# Nanobody substitutions against a Leptospira metal-sulfur cluster biosynthetic enzyme

The target is a metal-sulfur cluster biosynthetic enzyme from Leptospira, possibly a single domain of it: MDLFNPKERQIYEELKHVIEPKIKMSVIDLGLVYNIKVEKYSAKIEITLPSLASPFGEYLQEEIRNRILLISGIKIVQTQVVWFPRWNFDLMAGENSKNKLGIYY

The starting nanobody, numbered sequentially along its chain, is: QVQLVESGGGLVQAGGSLRLSCAASRRGERVFAIAWFRQAPGKEREFVAKINLLDDGTTYGDSVKGRFTISRDNAEYLVYLQMDSLKPEDTAVYYCAAKVTLYPSTDPELYDYWGQGTQVTVSS

In silico complex, binder last:
């Protein structure tokens, strides 16, 4: 059994470069990406936002879509904003994000 | 559905080693991380180690860093916890847990599936 599709690994690596504009850390490092699923030539990406009032939802979804469409073999990209479980920086952000914020603040 | 079965626990002398195994099986759900937690009597569950199954990134609790190593074998659907230089303070029930969401966490409440646990006892 293959636990991961190679495209999903590639998407994960690309999403490390998608930066949340207010916090200035990647969506992966912040724990904002909840799911990645590839079926055939279609990719579905579930993300959340730091708050319901965030103005960057459309920007982040477009940035994700544009990067993932460049991956060979991907022809359709669907992004979806989800709100459950509620995002929490202390519980869900990666150690890199916490270390960077601790160093600079 | 994800099913997790721990094995490898037992009684060991201080300074010794044990290797725990977590056998993972799944139907239809994608697992993004496997972690080990432990619980001593009268205490809260404590994060021990986790492995991200997308990039093999690992994280360790402060009390075990340098002594414990988490790894995996995808061909056997196994995740291991190698425990070296064991101390009496490591005595606990060790649990394997799985996350089906991508974001990292050391919080047990954010893990979706749990094994039944395996006892590790370290004698003086």
């Amino acid at each position: 059994m293959d636990l991961f599709n190679p495209k999903e690994r590639q998407i994960y690596e690309e999403l490390k470069h998608v930066i949340e504009p207010k916090i200035k850390m990647s969506v992966i490092d912040l724990g904002l990406v909840y799911n990645i699923k590839v079926e055939k030539y279609s990719a579905k990406i579930e993300i959340t936002l730091p708050s319901l009032a965030s103005p960057f939802g459309e920007y982040l979804q477009e940035e994700i879509r544009n990067r993932i469409l460049l991956i060979s073999g991907i022809k359709i990209v669907q992004t979806q904003v989800v709100w459950f479980p509620r995002w929490n920086f202390d519980l869900m952000a990666g150690e890199n994000s916490k270390n960077k914020l601790g160093i600079y603040y | 559905q994800v099913q997790l079965v721990e094995s490898g626990g037992g009684l060991v002398q201080a300074g010794g080693s044990l290797r725990l195994s977590c056998a993972a099986s799944r139907r239809g759900e994608r697992v993004f991380a496997i972690a080990w937690f432990r619980q001593a009597p009268g205490k809260e569950r404590e994060f021990v180690a986790k492995i991200n199954l997308l990039d093999d990134g690992t994280t360790y609790g402060d009390s075990v860093k340098g002594r414990f190593t988490i790894s995996r074998d995808n061909a056997e659907y196994l995740v291991y916890l190698q425990m070296d230089s064991l101390k009496p303070e490591d005595t606990a029930v060790y649990y394997c847990a799985a996350k089906v969401t991508l974001y990292p966490s050391t919080d047990p409440e954010l893990y979706d599936y749990w094994g039944q646990g395996t006892q590790v006892t370290v004698s003086s």

All structures and binding effects here are computed estimates that only experiments could confirm.

## The CDR3 flank and CDR1

What happens when L110D puts a charge in place of CDR3's Leu110, which rests against target Met92?

The variant is predicted to bind about as tightly as the parent sequence, the best design so far, which stays unchanged. Asp110 has no steady contact with the target, so the leucine's packing seems to contribute little here.

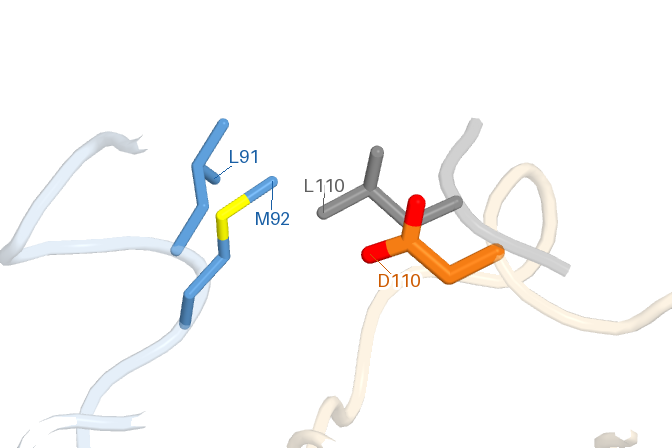
L110D beside target Leu91 and Met92, with the old side chain in gray, the new one in orange and target residues in blue. Dashes in these pictures mark polar contacts in a single prediction; the text goes by what most predictions agree on, which may be fewer bonds.

How does F32Y/T101G fare, given that Phe32 in CDR1 packs against target Asn35 and Thr101 in CDR3 only grazes target Tyr34?

The pair is predicted to bind more tightly and becomes the parent sequence. Tyr32 keeps the packing, reaches target Phe4, and hydrogen-bonds to target Asn35 and the backbone of Ile36. Gly101 still only grazes the target. The added hydroxyl is a plausible source of the gain, although this round cannot separate the two substitutions.

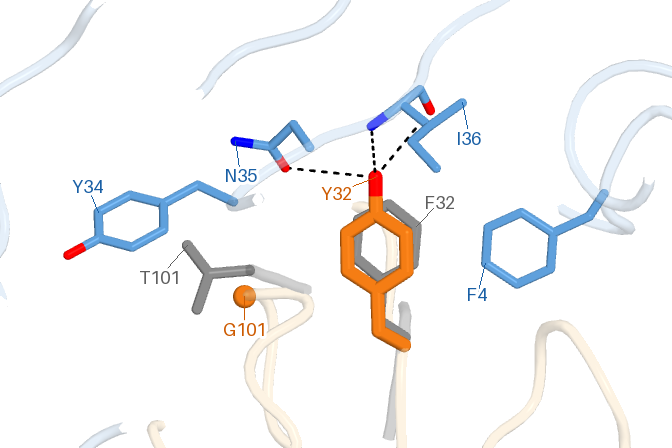
F32Y/T101G with target Phe4, Tyr34, Asn35 and Ile36.

What does G57S/D107S do, when Gly57 in CDR2 has no steady target contact and Asp107 in CDR3 lies against target Leu91?

Predicted binding tightens, and both serines are carried forward. Ser57 makes no lasting contact either, and Ser107 only brushes target Leu91. The contacts do not explain the improvement.

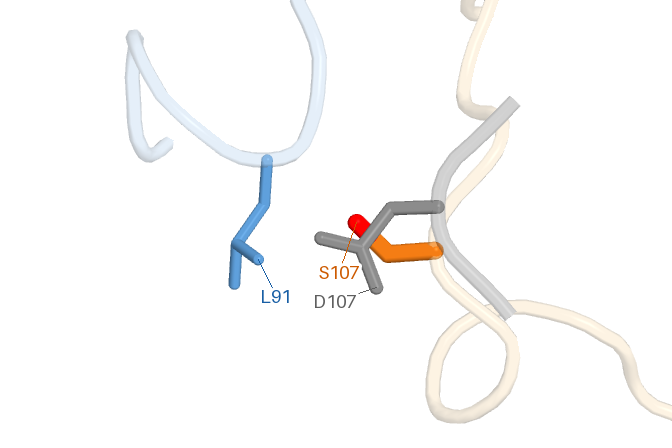
D107S next to target Leu91.

In CDR1, Arg30 packs on target Phe4 and forms a salt bridge with Glu8, while sitting near the like charge of Lys37. What follows from R30Y?

This variant is predicted to bind far more weakly and is dropped. Tyr30 packs against all of those target residues and hydrogen-bonds to Glu8, but the salt bridge is gone, and the binder's Tyr32 loses its packing on target Phe4 and Asn35. The charge pair, and room for Tyr32, probably matter more than relief from the nearby lysine.

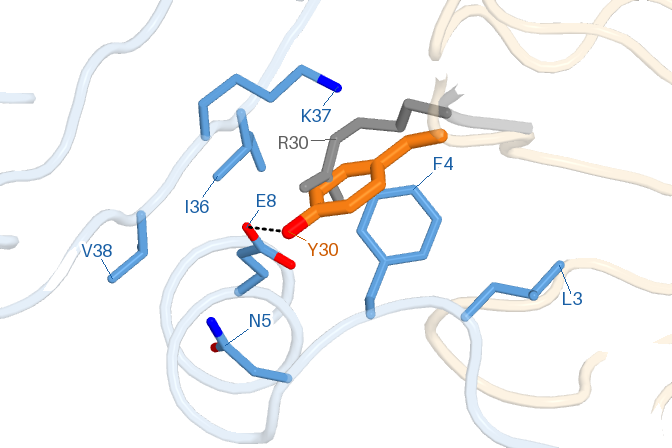
R30Y among target residues including Phe4, Glu8 and Lys37.

## The CDR3 tip and neighbouring loops

The binder's Tyr103 lies against target Gly31, Tyr34, Pro85 and Met92, and Leu110 now touches target Leu91 and Met92. Where does Y103I/L110F lead?

It leads to much weaker predicted binding, so the parent sequence stays. Ile103 keeps only target Tyr34 and Pro85, Phe110 moves onto Pro85, and the binder's Tyr32 lets go of target Asn35. Neither new residue packs on target Met92, which may be part of the cost, but either substitution could be responsible.

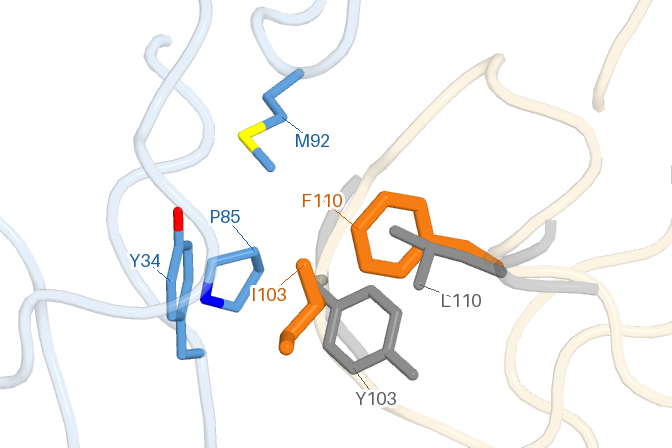
Y103I/L110F with target Tyr34, Pro85 and Met92, the old binder laid onto the new pose.

What about Y32I/Y103F, which alters both the tyrosine bonded to target Asn35 and Ile36 and the tyrosine spanning target Gly31, Tyr34, Pro85 and Met92?

The design is predicted to bind far more weakly and is set aside. Ile32 touches only target Phe4, while Phe103 retains Tyr34 and Met92. The binder's Leu102 also loses its backbone hydrogen bond to target Tyr34. A loosened hold on the target strand from Tyr34 to Ile36 is a likely reason.

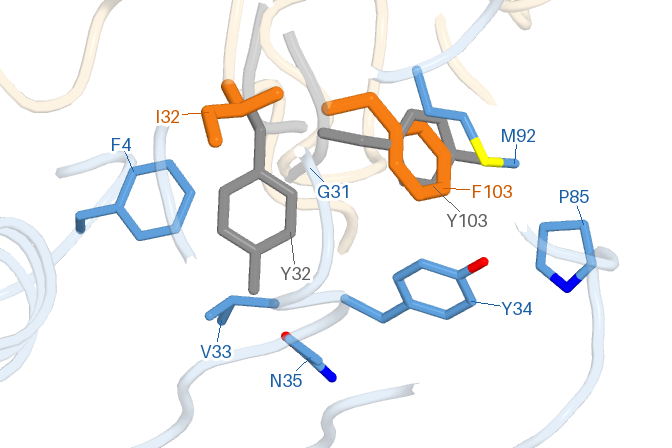
Y32I/Y103F with target residues including Phe4, Tyr34, Asn35 and Met92.

Leu102 in CDR3 packs on target Tyr12, Val33, Tyr34 and Ile36, and pairs its backbone with that of Tyr34. What does L102M/Y103Q do to this residue and the broadly packed Tyr103 beside it?

Predicted binding hardly moves, and the parent sequence is retained. Met102 covers target Tyr12, Tyr34, Asn35 and Ile36 without the backbone bond, and Gln103 touches only Met92. In CDR1, Tyr32 gives up target Phe4 and Asn35 but hydrogen-bonds to Tyr12, while Arg30 bonds to target Asn35. This rearrangement may offset the losses, and it suggests that a ring at position 103 is not indispensable.

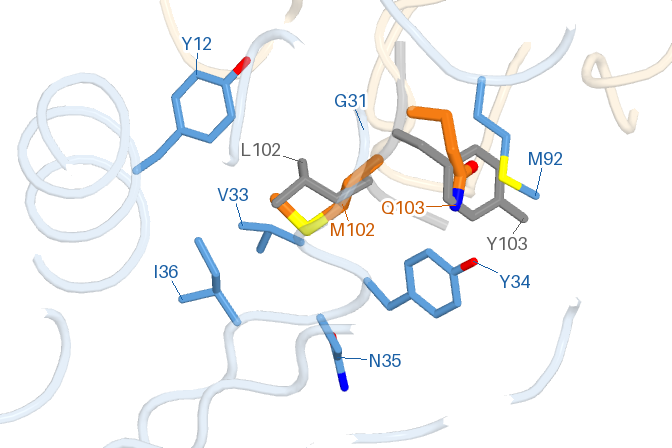
L102M/Y103Q with target residues including Tyr12, Tyr34, Ile36 and Met92.

How does N52R/P104I compare, replacing CDR2's Asn52, hydrogen-bonded to target Tyr12, and CDR3's Pro104, packed on target Ala93 and Gly94?

The variant is predicted to bind about as well as the parent sequence and is not adopted. Arg52 preserves the hydrogen bond, and Ile104 only skims target Leu91 through Gly94. The binder's Asp55 loses its contacts, including a salt bridge to target Lys16, hinting that these are dispensable.

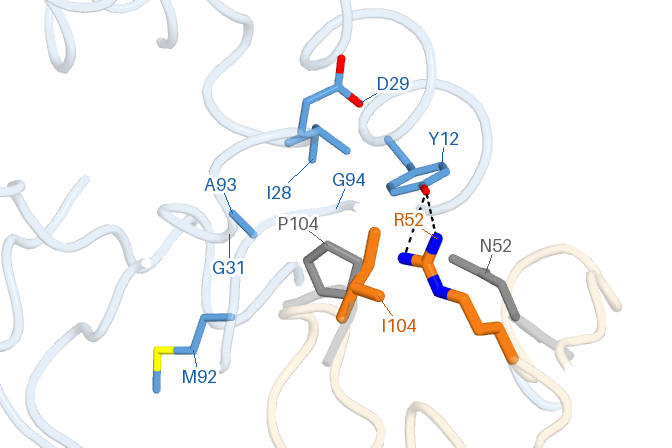
N52R/P104I with target residues including Tyr12, Ala93 and Gly94.

What comes of V100N/L102W, where Val100 in CDR3 scarcely reaches target Tyr34 and Leu102 sits among target Tyr12, Val33, Tyr34 and Ile36?

Much weaker binding is predicted, and the pair is discarded. Asn100 makes no steady contact. Trp102 keeps the backbone bond and extends to target Phe4 and Asn35, hydrogen-bonding to the latter, while the binder's Tyr32 loses Asn35. The large ring may compete with Tyr32 for space, though a cost from Asn100 cannot be excluded.

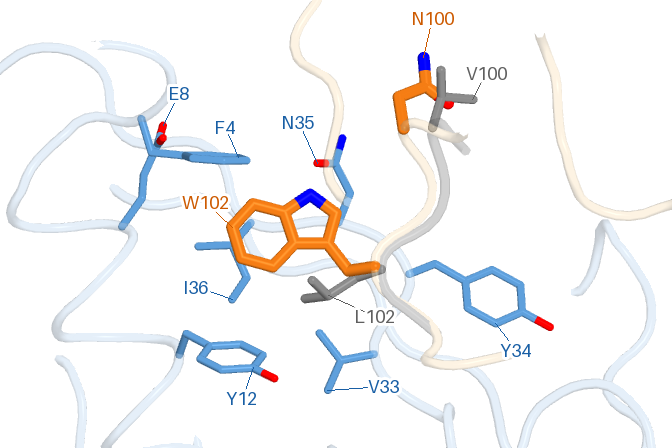
V100N/L102W with target residues including Phe4, Tyr12, Tyr34 and Asn35.

## The target's Tyr12 helix and Tyr34 strand

In CDR2, Leu54 packs on target Phe4, Arg9 and Tyr12, with a backbone hydrogen bond to Arg9. Asp55 lies on target Tyr12, pairs with Lys16 and sits near Glu13. What is the effect of L54I/D55R?

The pair is predicted to bind more weakly, leaving the parent sequence in place. Ile54 reproduces the leucine's contacts. Arg55 forms a salt bridge with target Glu13 but leaves Tyr12, and the binder's Tyr32 loses its hydrogen bond to target Asn35. The new charge pair apparently does not repay those losses, or the branched isoleucine fits less well.

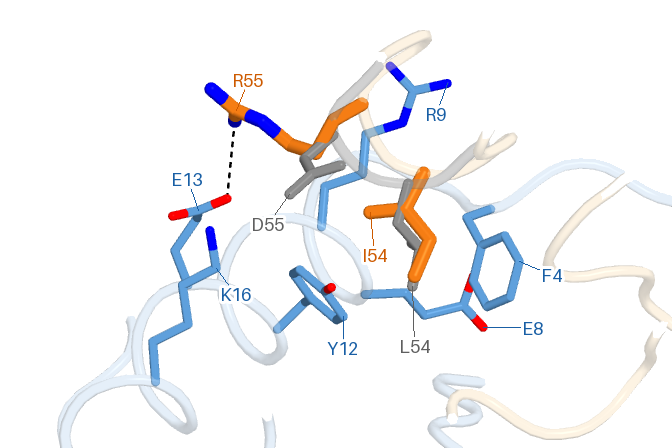
L54I/D55R with target Phe4, Glu8, Arg9, Tyr12, Glu13 and Lys16.

Suppose Y103E/L110F replaces Tyr103, on target Gly31, Tyr34, Pro85 and Met92, together with Leu110, on target Leu91 and Met92. What then?

Predicted binding weakens sharply, and neither substitution is kept. Glu103 loses only target Pro85, and Phe110 has the same partners as the leucine, so the contacts explain little. A charge on this largely nonpolar patch may be costly, since the variant with neutral Gln103 held level. However, Phe110 is common to this variant and Y103I/L110F, and could contribute to both declines.

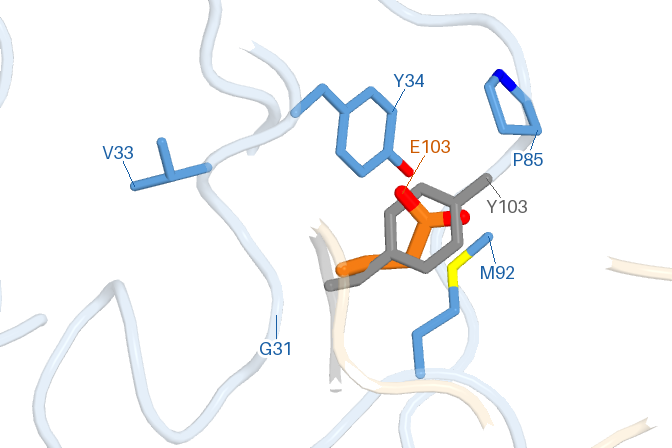
Y103E with target Gly31, Val33, Tyr34, Pro85 and Met92.

What does Y32I do alone, removing the ring that packs on target Phe4 and Asn35 and hydrogen-bonds to Asn35 and Ile36?

The variant is predicted to bind far more weakly and is rejected. Ile32 retains only target Phe4 and has no polar group with which to bond to the strand. This isolates Tyr32 as a major contributor, probably through its reach and its hydroxyl, and could account for the earlier Y32I/Y103F result.

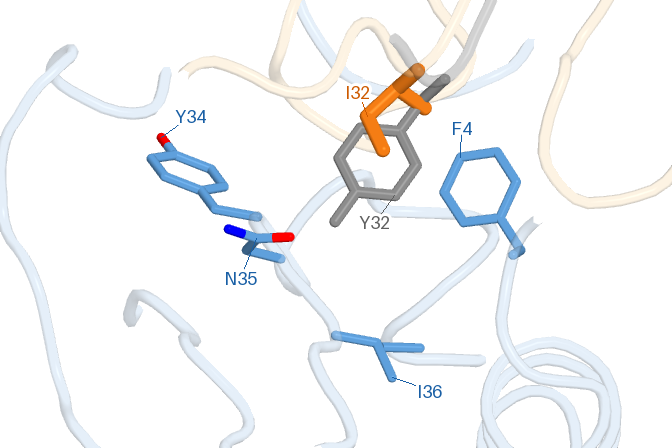
Y32I with target Phe4, Tyr34, Asn35 and Ile36.

Gly101 in CDR3 makes only glancing contact with target Tyr34. How does G101V change things?

Binding is predicted to be weaker, so glycine stays. Val101 does pack on target Tyr34, so added contact is not enough. A side chain branched close to the backbone may restrict the loop, which would also fit the gain seen when the similarly branched Thr101 was replaced alongside F32Y.

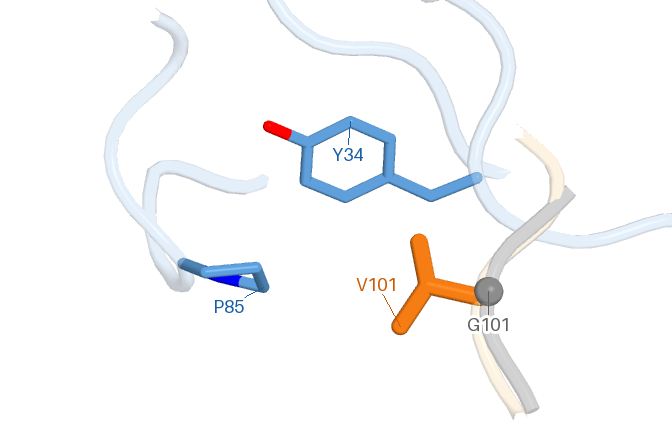
G101V with target Tyr34 and Pro85.

And D55V, at the CDR2 aspartate that rests on target Tyr12 between the attraction of Lys16 and the repulsion of Glu13?

This design is predicted to bind more tightly and becomes the parent sequence. Val55 stays on target Tyr12 and sheds both charge interactions. The binder's Leu54 gains packing on target Glu8, while Asn52 loses its hydrogen bond to target Tyr12. With opposite target charges close together, a small nonpolar group on the ring seems to suit this spot better than either aspartate or arginine.

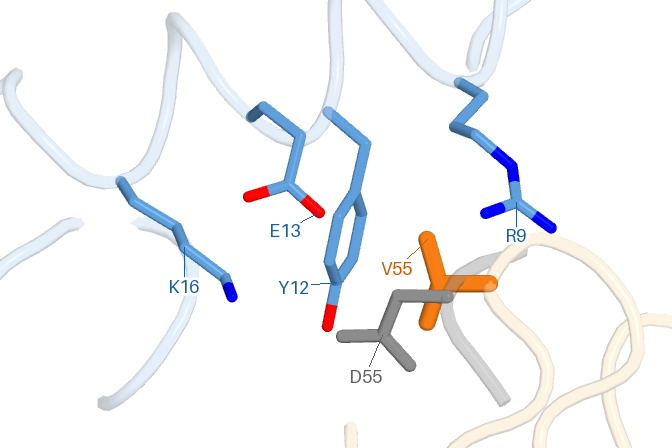
D55V with target Arg9, Tyr12, Glu13 and Lys16.

Asn52 in CDR2 now only brushes target Tyr12, while Leu54 packs on target Phe4, Glu8, Arg9 and Tyr12. What does N52R/L54M bring?

Tighter binding is predicted, and both substitutions join the parent sequence. Arg52 remains marginal. Met54 gives up packing on target Arg9 but keeps the backbone bond to it and the other contacts. The binder's Leu53 settles onto target Leu3 and Phe4, and Pro104 shifts from target Gly94 to Met92. Flexible methionine may let CDR2 seat better, though neither substitution is tested alone.

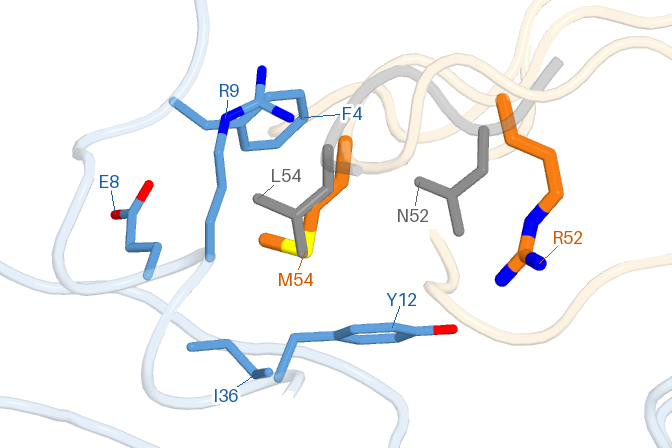
N52R/L54M with target Phe4, Glu8, Arg9, Tyr12 and Ile36.

## The residues around target Tyr34 and Met92

With CDR2 remodelled, Tyr32 still bonds to target Asn35 and Ile36, and Tyr103 still spans target Gly31, Tyr34, Pro85 and Met92. How does Y32I/Y103F fare on this parent sequence?

It is predicted to bind far more weakly and is not kept. No reliable pose emerges, so new contacts cannot be assigned. The CDR2 changes apparently do not make up for removing these tyrosines.

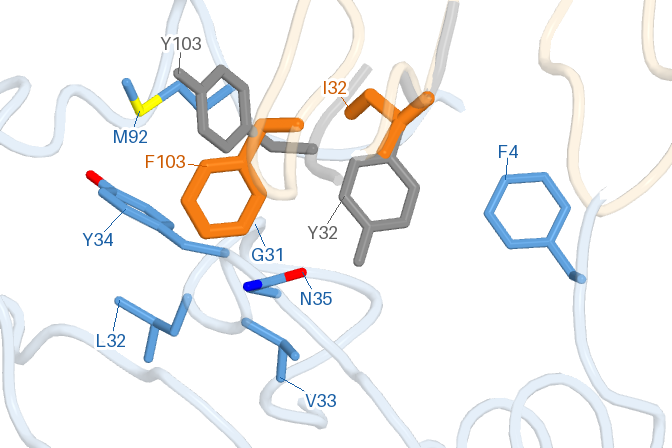
Y32I/Y103F laid onto the earlier design's pose, with target residues including Phe4, Tyr34, Asn35 and Met92.

What results from L102D/P104V, given Leu102's place among target Tyr12, Val33, Tyr34 and Ile36, and Pro104's contact with target Met92?

Predicted binding is much weaker, and the parent sequence stands. The modelled placement is too uncertain to read contacts from. Burying an aspartate in a hydrophobic site is the likelier cause, since an earlier variant tolerated isoleucine at 104, but the effects are not separated.

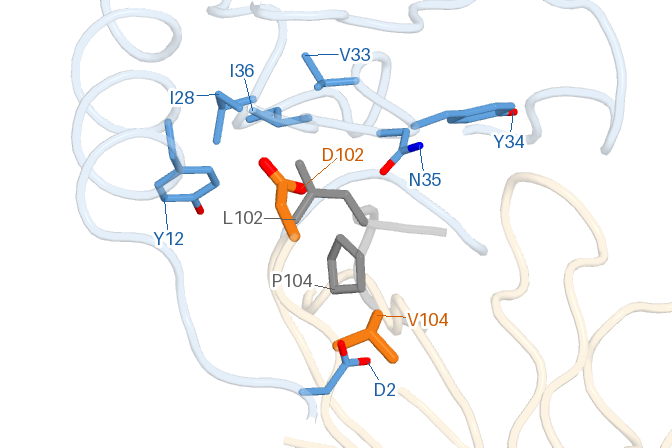
L102D/P104V with target residues including Tyr12, Val33, Tyr34 and Ile36.

How does L102V/L110Y perform, with Leu102 in that same site and Leu110 against target Pro85, Leu91 and Met92?

The pair is predicted to bind far more weakly and is left behind. Val102 keeps the backbone bond and packs on target Tyr34 and Asn35, but no longer reaches Tyr12, Val33 or Ile36. Tyr110 has the leucine's partners. Valine is probably too short for the site, although a ring at 110 may also carry a cost.

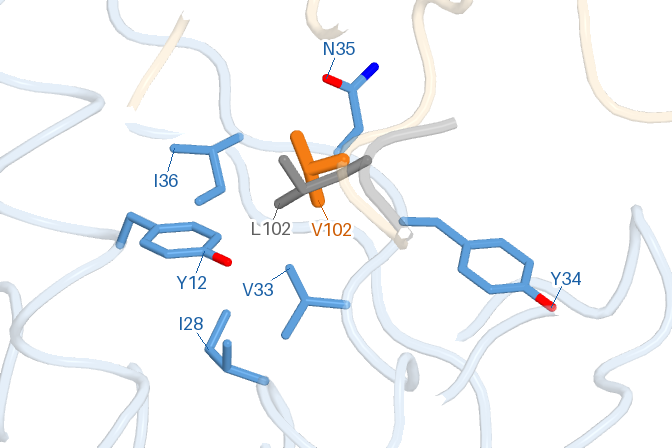
L102V with target Tyr12, Ile28, Val33, Tyr34, Asn35 and Ile36.

## The interface as a whole

The best design combines F32Y/N52R/L54M/D55V/G57S/T101G/D107S. It has a confidently modelled interface and is predicted to bind far more tightly than the starting nanobody.

Its sequence is: QVQLVESGGGLVQAGGSLRLSCAASRRGERVYAIAWFRQAPGKEREFVAKIRLMVDSTTYGDSVKGRFTISRDNAEYLVYLQMDSLKPEDTAVYYCAAKVGLYPSTSPELYDYWGQGTQVTVSS

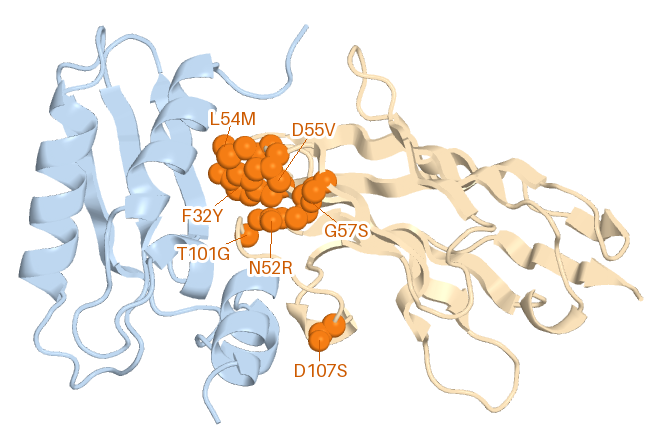
The whole final complex, with the target in pale blue, the binder in pale orange and side chains that differ from the start as orange spheres.

The predictions favor a firm hold on the target strand from Tyr34 to Ile36. On the binder, that means tyrosine at 32 for packing and hydrogen bonds, and leucine at 102 to reach target Tyr12 and Ile36 while pairing with the strand's backbone. Methionine at 102 appears tolerable, whereas variants with a shorter, charged or much bulkier residue there fare poorly, always alongside another substitution. Glycine is preferred to valine at 101.

Toward target Phe4, Glu8 and Tyr12, the predictions favor Arg30 for its salt bridge, a nonpolar residue such as methionine at 54, and a small uncharged one such as valine at 55. Toward target Pro85 and Met92, Tyr103 is the best-supported choice, though glutamine is accommodated together with Met102. Arg52, Ser57 and Ser107 belong to the best design without a clear contact role.

The predictions argue against isoleucine at 32, tyrosine at 30 and charge at 55, and, less certainly, against acidic residues at 102 or 103 and aromatic rings at 110. They give little reason to add contacts at the expense of Tyr32's hold on the strand.